Side-chain chemistry of a minibinder against an acyl-CoA thioesterase-like domain

A binder at this site must pair with the backbone of several strands, cover a largely nonpolar helical surface, and accommodate the arginines and acidic residues around them. The target is an acyl-CoA thioesterase-like C-terminal domain-containing protein from Alphaproteobacteria, and the binder is a 92-residue minibinder. All structures and outcomes here are computed, and none is measured in a laboratory.

Target sequence: MRDGMRIRVVEAEFFSGGISMARASCQLLRKTQNPDGNVWSPPNWDAPKPAEIPKPTDPRLGMNGKWATRPIVGHMGSLGPRRLWMSEVRELVAGVAMTPFVHVATGADFASPFANAGDQGLGYINSDVTIYLHRLPVTEWIGFEVVNHHATDGVAIGECWLYDEQGPIGTATVAALAQRKPMANPSKR

Starting binder: MEDFEIRVRIIFIDDDDDDDYTIKDYIIKNEDFPKIKDDDIRFISFYLIFEVIEKAVNSDDDDDDEEITEENLKKLSSRGVIFNLQLIIEES

A model of the two together, with the target as the first chain:
Amino acid sequence: MRDGMRIRVVEAEFFSGGISMARASCQLLRKTQNPDGNVWSPPNWDAPKPAEIPKPTDPRLGMNGKWATRPIVGHMGSLGPRRLWMSEVRELVAGVAMTPFVHVATGADFASPFANAGDQGLGYINSDVTIYLHRLPVTEWIGFEVVNHHATDGVAIGECWLYDEQGPIGTATVAALAQRKPMANPSKR
Amino acid sequence: MEDFEIRVRIIFIDDDDDDDYTIKDYIIKNEDFPKIKDDDIRFISFYLIFEVIEKAVNSDDDDDDEEITEENLKKLSSRGVIFNLQLIIEES
């Protein structure tokens, strides 16, 4: 048996008024040491830091007191590369700041519209989000880079790479279903 | 706001016996949390689920004061994380 290796799984289900609203599963992986040698990685994220980017004036990216954003490239629904910094700014419990883990976890809800919105609006509703982190973010700012959207017959996969100010931290993958009545495109003016 | 609860399951695997595991179940209800200021049920569910997961991870290895400290953050940050979230979508 490998010394010090332990996997812990935490499952949680949230109910409101007796109705299941969400469920989560979290698997924890013990860090040890990288093996010798090298494995290829894509180039590091070279985006400006959040402090270097002007605060946007467009309220459609959650500036209604919910999200702080710092856009790098594109916007939700644009046809092209999409990169931004996001931070959840809502204070759920008075006087209690969110931890970096909770910041990235609440960001899971952002990954779907950011990856799957198109030029005619958000035509997909997510049913499942999976996040893989090889490390926690160091601050409240989570970087999102859309790297994939593919769909067949109303089933879509959207993907974002996740970053913090020190580099890559993981990925977010979203499974989504086409809606019969798409929501208005949040990025369209 | 309606009454809410979070049903939690923690699964431990014993390092000394690969076939030995322990399951702990419990329920957290809204009276067990500080005052909630938001009425966005989607945001509340995300926040509370993952705050509960973080506290569960930290409390099993330590005296749990439920405070967010540098020591508590370091414990979770010493691990890789895979998490999945499923949203219950209501059609109208």

In the starting model, the binder's first and third strands hydrogen-bond to target strands, while its first helix lies against target Phe14, Leu92 and Phe101. Every swap is made in the binder, and each mutant is compared with the baseline, the best design up to that point.

Arg79 to Tyr, in the third strand, is likely an improvement. The arginine touches target Leu28 but sits near the like charges of Arg8 and Arg30. Tyrosine keeps the Leu28 contact and extends over target Leu29 and Arg30, while binder Asp15 gains a salt bridge to target Arg6. A neutral ring of this shape plausibly fits the surface and also relieves repulsion. This mutant becomes the baseline.

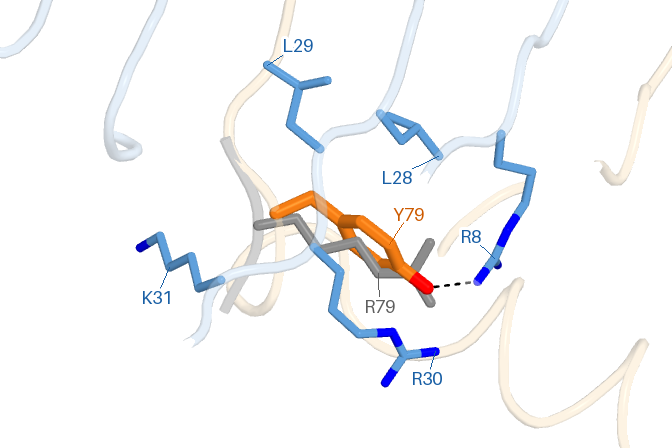
Arg79 to Tyr near target Arg8, Leu28, Leu29 and Arg30, with the old side chain gray, the new one orange and target residues blue. Only one of the repeated predictions is pictured each time, with dashes for its possible hydrogen bonds; a bond that most other predictions lack is treated as absent in the text.

Phe50 to Lys, applied to the first helix, is predicted to yield a looser binder. Phenylalanine rests on target Phe101 and Ala105, whereas lysine finds no lasting partner. This nonpolar patch probably offers little to compensate for burying a charge. The baseline is unchanged.

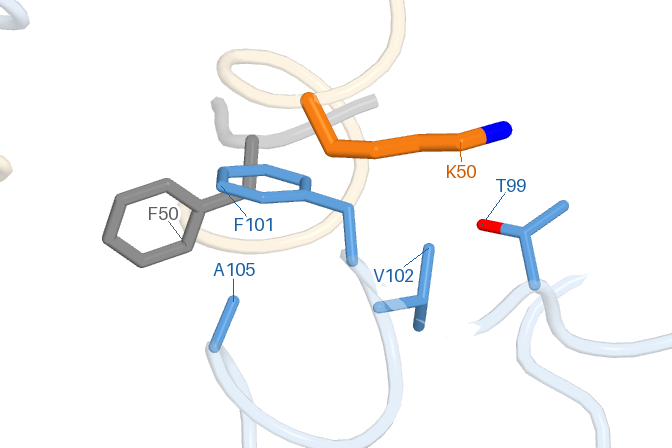
Phe50 to Lys beside target Phe101, Val102 and Ala105.

For Glu54 to Val, one helical turn further on, the computed outcome is negative for binding. Glutamate hydrogen-bonds to target Thr99 and lies against both it and Phe101. Valine holds neither contact, presumably because it is too short and its side chain cannot accept a hydrogen bond. The swap is dropped.

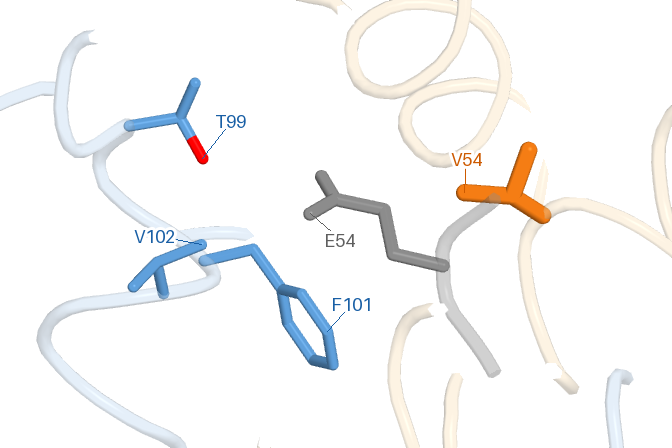
Glu54 to Val beside target Thr99, Phe101 and Val102.

Here Ile89 to Gly, in the loop after the third strand, raises predicted binding. Isoleucine leans on target Ser127, while glycine instead forms backbone hydrogen bonds with target Ser20 and Met21. Removing a branched side chain may free the main chain to approach that strand. The baseline now carries Tyr79 and Gly89.

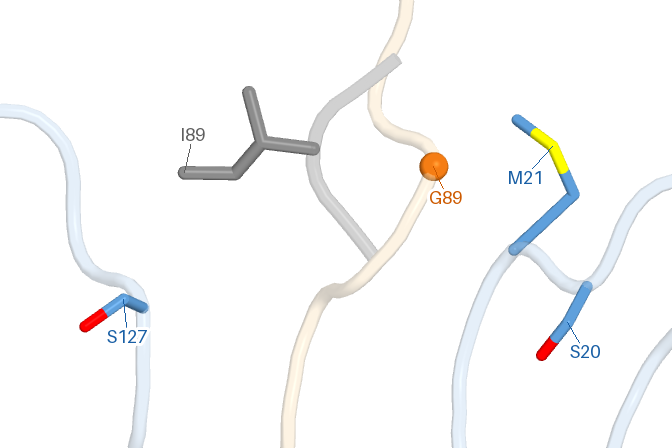
Ile89 to Gly near target Ser20, Met21 and Ser127.

Given Tyr79 to Arg, which restores the original residue, modelled binding drops sharply. Tyrosine in this baseline spans target Arg6, Leu28, Leu29 and Arg30, but arginine only grazes Leu29 and Lys31. The salt bridge from binder Asp15 to target Arg30 also disappears. Lost packing and a positive charge in basic surroundings probably both contribute, and Tyr79 stays.

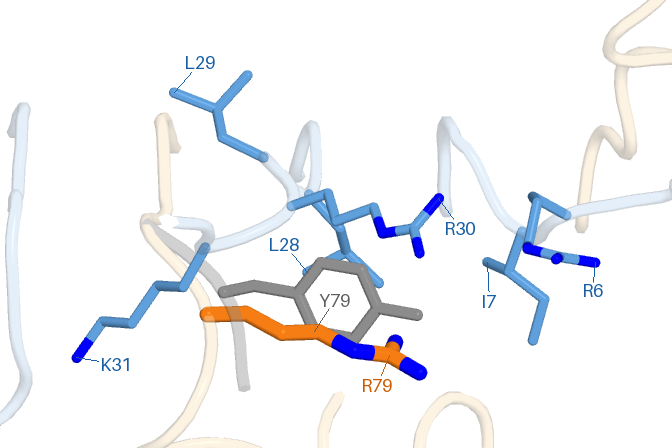
Tyr79 to Arg among target Arg6, Leu28, Leu29, Arg30 and Lys31.

Ile6 to Trp, in the first strand, is likely a major setback. Both residues touch target Phe14, so the larger ring gains no new partner. Meanwhile binder Ile49 loses Phe14, and binder Asp40 loses its salt bridge to target Arg90. The indole may crowd the meeting point of the binder's strand and helix, and it is not kept.

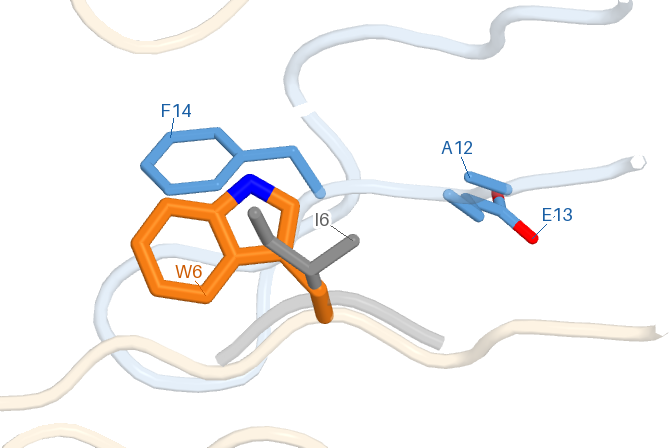
Ile6 to Trp beside target Ala12, Glu13 and Phe14.

Ser45 to Phe, applied to the first helix, is expected to yield a weaker binder. Serine already touches target Phe14. Phenylalanine does too, but binder Ile44 and Ile49 both lose their contact with that ring. A small residue seems to leave its neighbours room to pack, so the baseline retains serine.

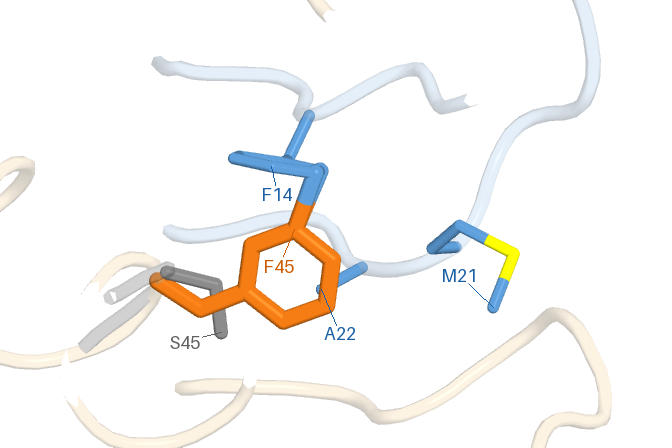
Ser45 to Phe beside target Phe14, Met21 and Ala22.

For Lys37 to Leu together with Tyr47 to Ile, the computed outcome is positive for binding. In the loop before the helix, leucine gives up lysine's salt bridge to target Glu91 but still touches Glu91, Leu92 and Ala94 and keeps the backbone hydrogen bond to Leu92. In the helix, isoleucine meets target Leu92, Met98 and Val102, just as tyrosine does. Binder Phe46 and Phe50 gain contacts with target Ala108 and Val102, respectively. Aliphatic side chains may let this region settle more closely, although neither swap can be credited alone. Both enter the baseline.

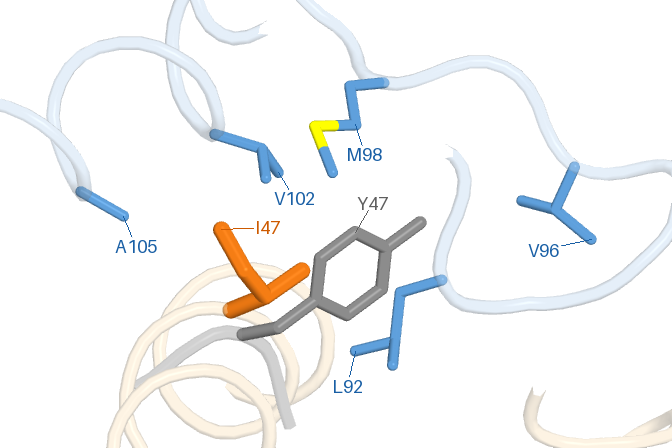
Tyr47 to Ile beside target Leu92, Met98 and Val102.

Here Phe43 to Lys, combined with Tyr79 to Ser, greatly lowers predicted binding. Phe43, in the helix, covers target Glu88, Arg90, Leu92 and Met98. Lysine forms a salt bridge with Glu88, but leaves Leu92 and Met98 and brings its charge close to Arg90. Ser79 merely brushes target Leu29, Lys31 and Arg135. Each swap removes aromatic packing, so either could explain the loss, and neither is kept.

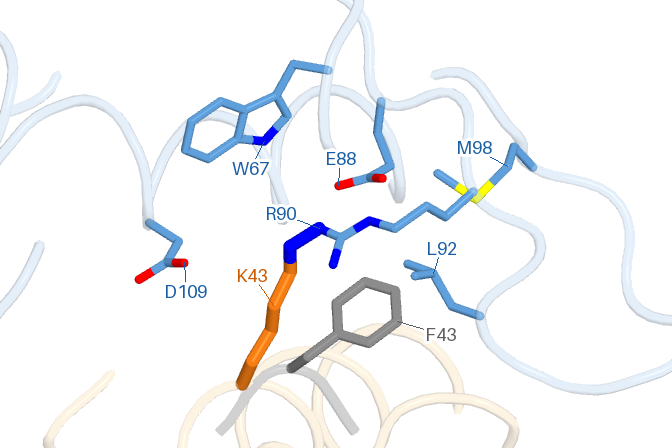
Phe43 to Lys among target Glu88, Arg90, Leu92 and Met98.

Given Tyr79 to Asp and Leu85 to Phe, both in the third strand, expected binding falls steeply. Aspartate might seem suited to the nearby target arginines, yet it forms no salt bridge and makes only glancing contacts in place of tyrosine's packing. Phe85 keeps the backbone hydrogen bond to target Val129 but rests on Ala22 where leucine rests on Ala24. The two effects cannot be separated, and the baseline stands.

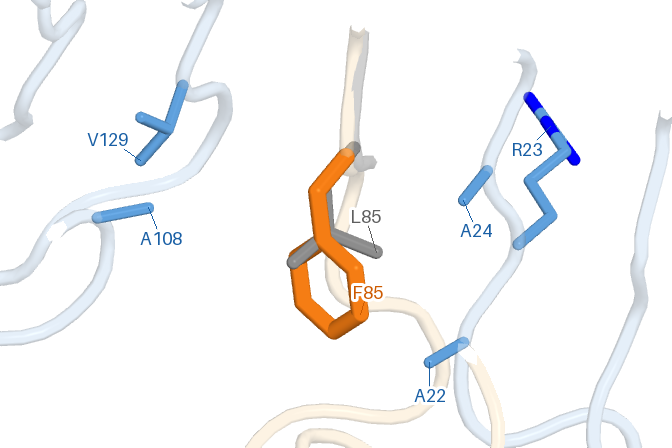
Leu85 to Phe near target Ala22, Ala24 and Val129.

Tyr79 to Leu is likely a large step backward. Leucine still touches target Leu28 and Leu29 but no longer reaches Arg6 or Arg30. Being neutral and hydrophobic appears insufficient here, perhaps because arginines pack well against a flat ring. Tyrosine remains in the baseline.

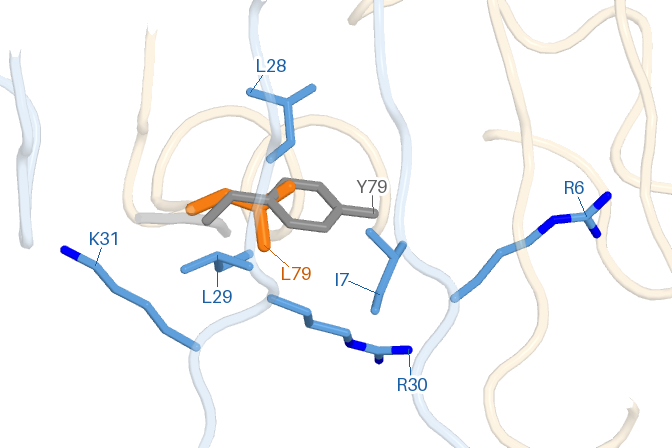
Tyr79 to Leu among target Arg6, Leu28, Leu29 and Arg30.

Phe4 to Ala, applied to the first strand, yields a looser binder in the prediction. Alanine still touches target Phe14, though with much less surface to offer. On either side, binder Asp3 loses its backbone hydrogen bond to target Gly17 and binder Glu5 loses its packing on target Phe15. The ring may help seat this end of the strand, and it is retained.

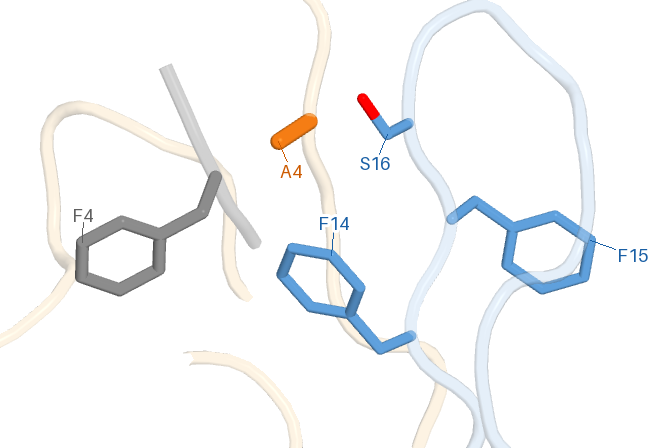
Phe4 to Ala beside target Phe14, Phe15 and Ser16.

For Leu76 to Asp paired with Leu85 to Phe, the computed outcome is strongly negative. Leu76, in the loop before the third strand, lies against target Phe101 and Leu136, where aspartate holds no stable contact. Phe85 again shifts from target Ala24 to Ala22 while keeping its backbone bond to Val129. A carboxylate probably suits those nonpolar partners poorly, but Phe85 may also contribute, since it is never tested alone. The pair is discarded.

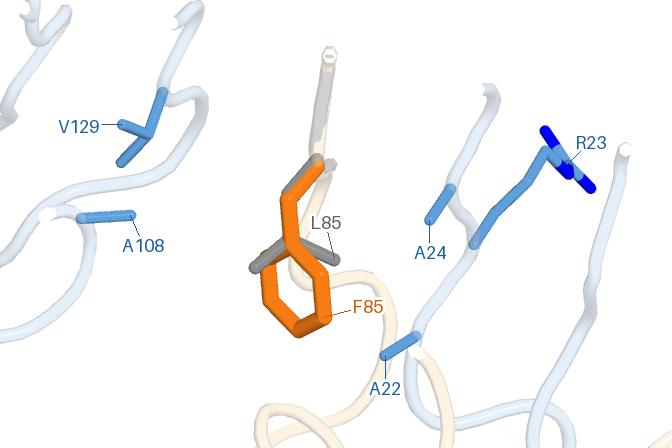
Leu85 to Phe with target Ala22, Ala24 and Val129 alongside.

Here Tyr79 to Trp lowers modelled binding substantially. Tryptophan keeps all of tyrosine's partners and adds target Ile7 and Arg8. However, binder Ile10 loses its packing on target Ile7, and binder Ile11 loses its backbone hydrogen bond to target Arg8. The larger ring seems to gain its contacts at the expense of the first strand's pairing. The baseline keeps tyrosine.

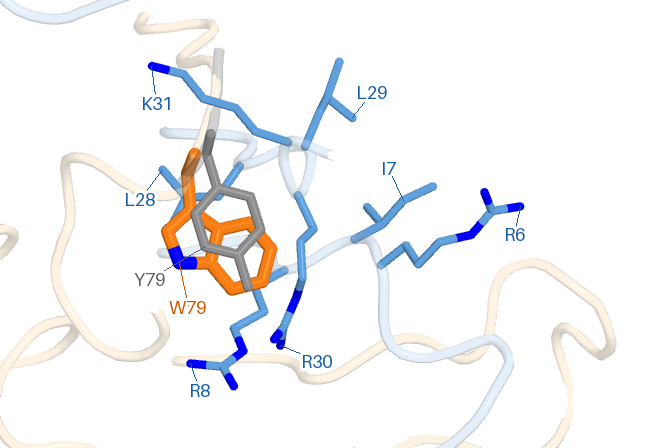
Tyr79 to Trp among target Arg6, Ile7, Arg8, Leu28, Leu29 and Arg30.

Given Phe43 to Tyr, predicted binding stays about level. Tyrosine hydrogen-bonds to target Trp67, Glu88 and Thr106 and lies against Trp67, Leu92 and Asp109, but gives up phenylalanine's packing on Glu88, Arg90 and Met98. The polar gains may roughly offset the lost packing and the cost of stripping water from the hydroxyl. The baseline is left as it is.

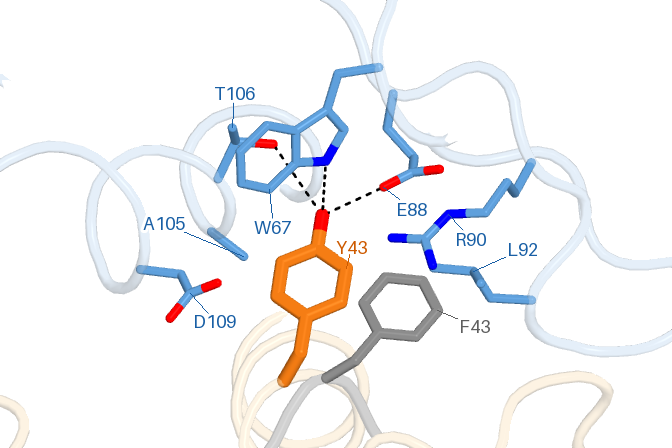
Phe43 to Tyr among target Trp67, Glu88, Leu92, Thr106 and Asp109.

Gly80 to Glu, in the third strand, is likely a setback. Glycine forms a backbone hydrogen bond with target Leu29, whereas glutamate has no persistent target contact, and neighbouring binder Val81 loses target Cys26. A side chain here may disturb the local strand pairing, so the swap is not adopted.

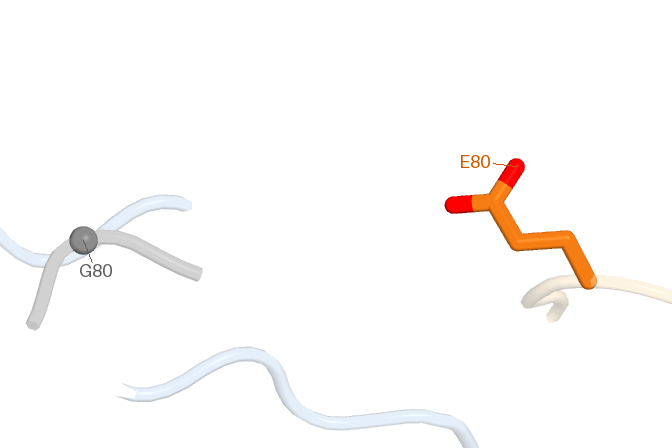
Gly80 to Glu, with the old binder laid onto the new pose and no target residue close enough to draw.

The best design overall is the baseline carrying Lys37 to Leu, Tyr47 to Ile, Arg79 to Tyr and Ile89 to Gly. It is predicted to bind far better than the starting design, and its interface is modelled with confidence.

Final binder: MEDFEIRVRIIFIDDDDDDDYTIKDYIIKNEDFPKILDDDIRFISFILIFEVIEKAVNSDDDDDDEEITEENLKKLSSYGVIFNLQLIGEES

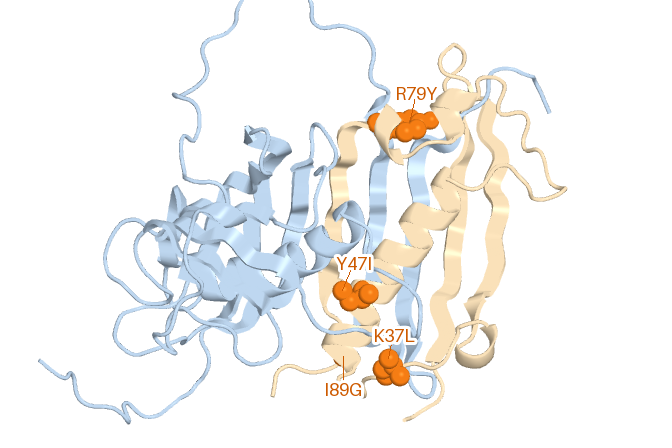
The whole final complex, with the target pale blue, the binder pale orange and the side chains that differ from the start as orange spheres.

The predictions favor a binder that preserves backbone pairing along its first and third strands and fits its side chains to the space available. Binder position 79 is the clearest case. Tyrosine spans target Arg6, Leu28, Leu29 and Arg30, while arginine, leucine and tryptophan each fare much worse. Glycine is preferred to glutamate at binder position 80 and to isoleucine at 89, although the backbone bonds first seen at Gly89 are absent from the final model.

Around target Phe14, the models favor an aromatic ring at binder position 4, a moderate aliphatic residue at 6 and a small one at 45. The target's helical surface calls for binder Phe50 against Phe101, with binder Glu54 reaching target Thr99. Near target Leu92, either phenylalanine or tyrosine serves at binder position 43, and Leu37 and Ile47 are favored as a pair. Leucine is the cautious choice at binder positions 76 and 85, where the evidence comes only from combined swaps. The changes to avoid, on these predictions, are charges on nonpolar patches, positive charge beside the target's arginines, and bulk that displaces a neighbour's packing or a strand's hydrogen bonds.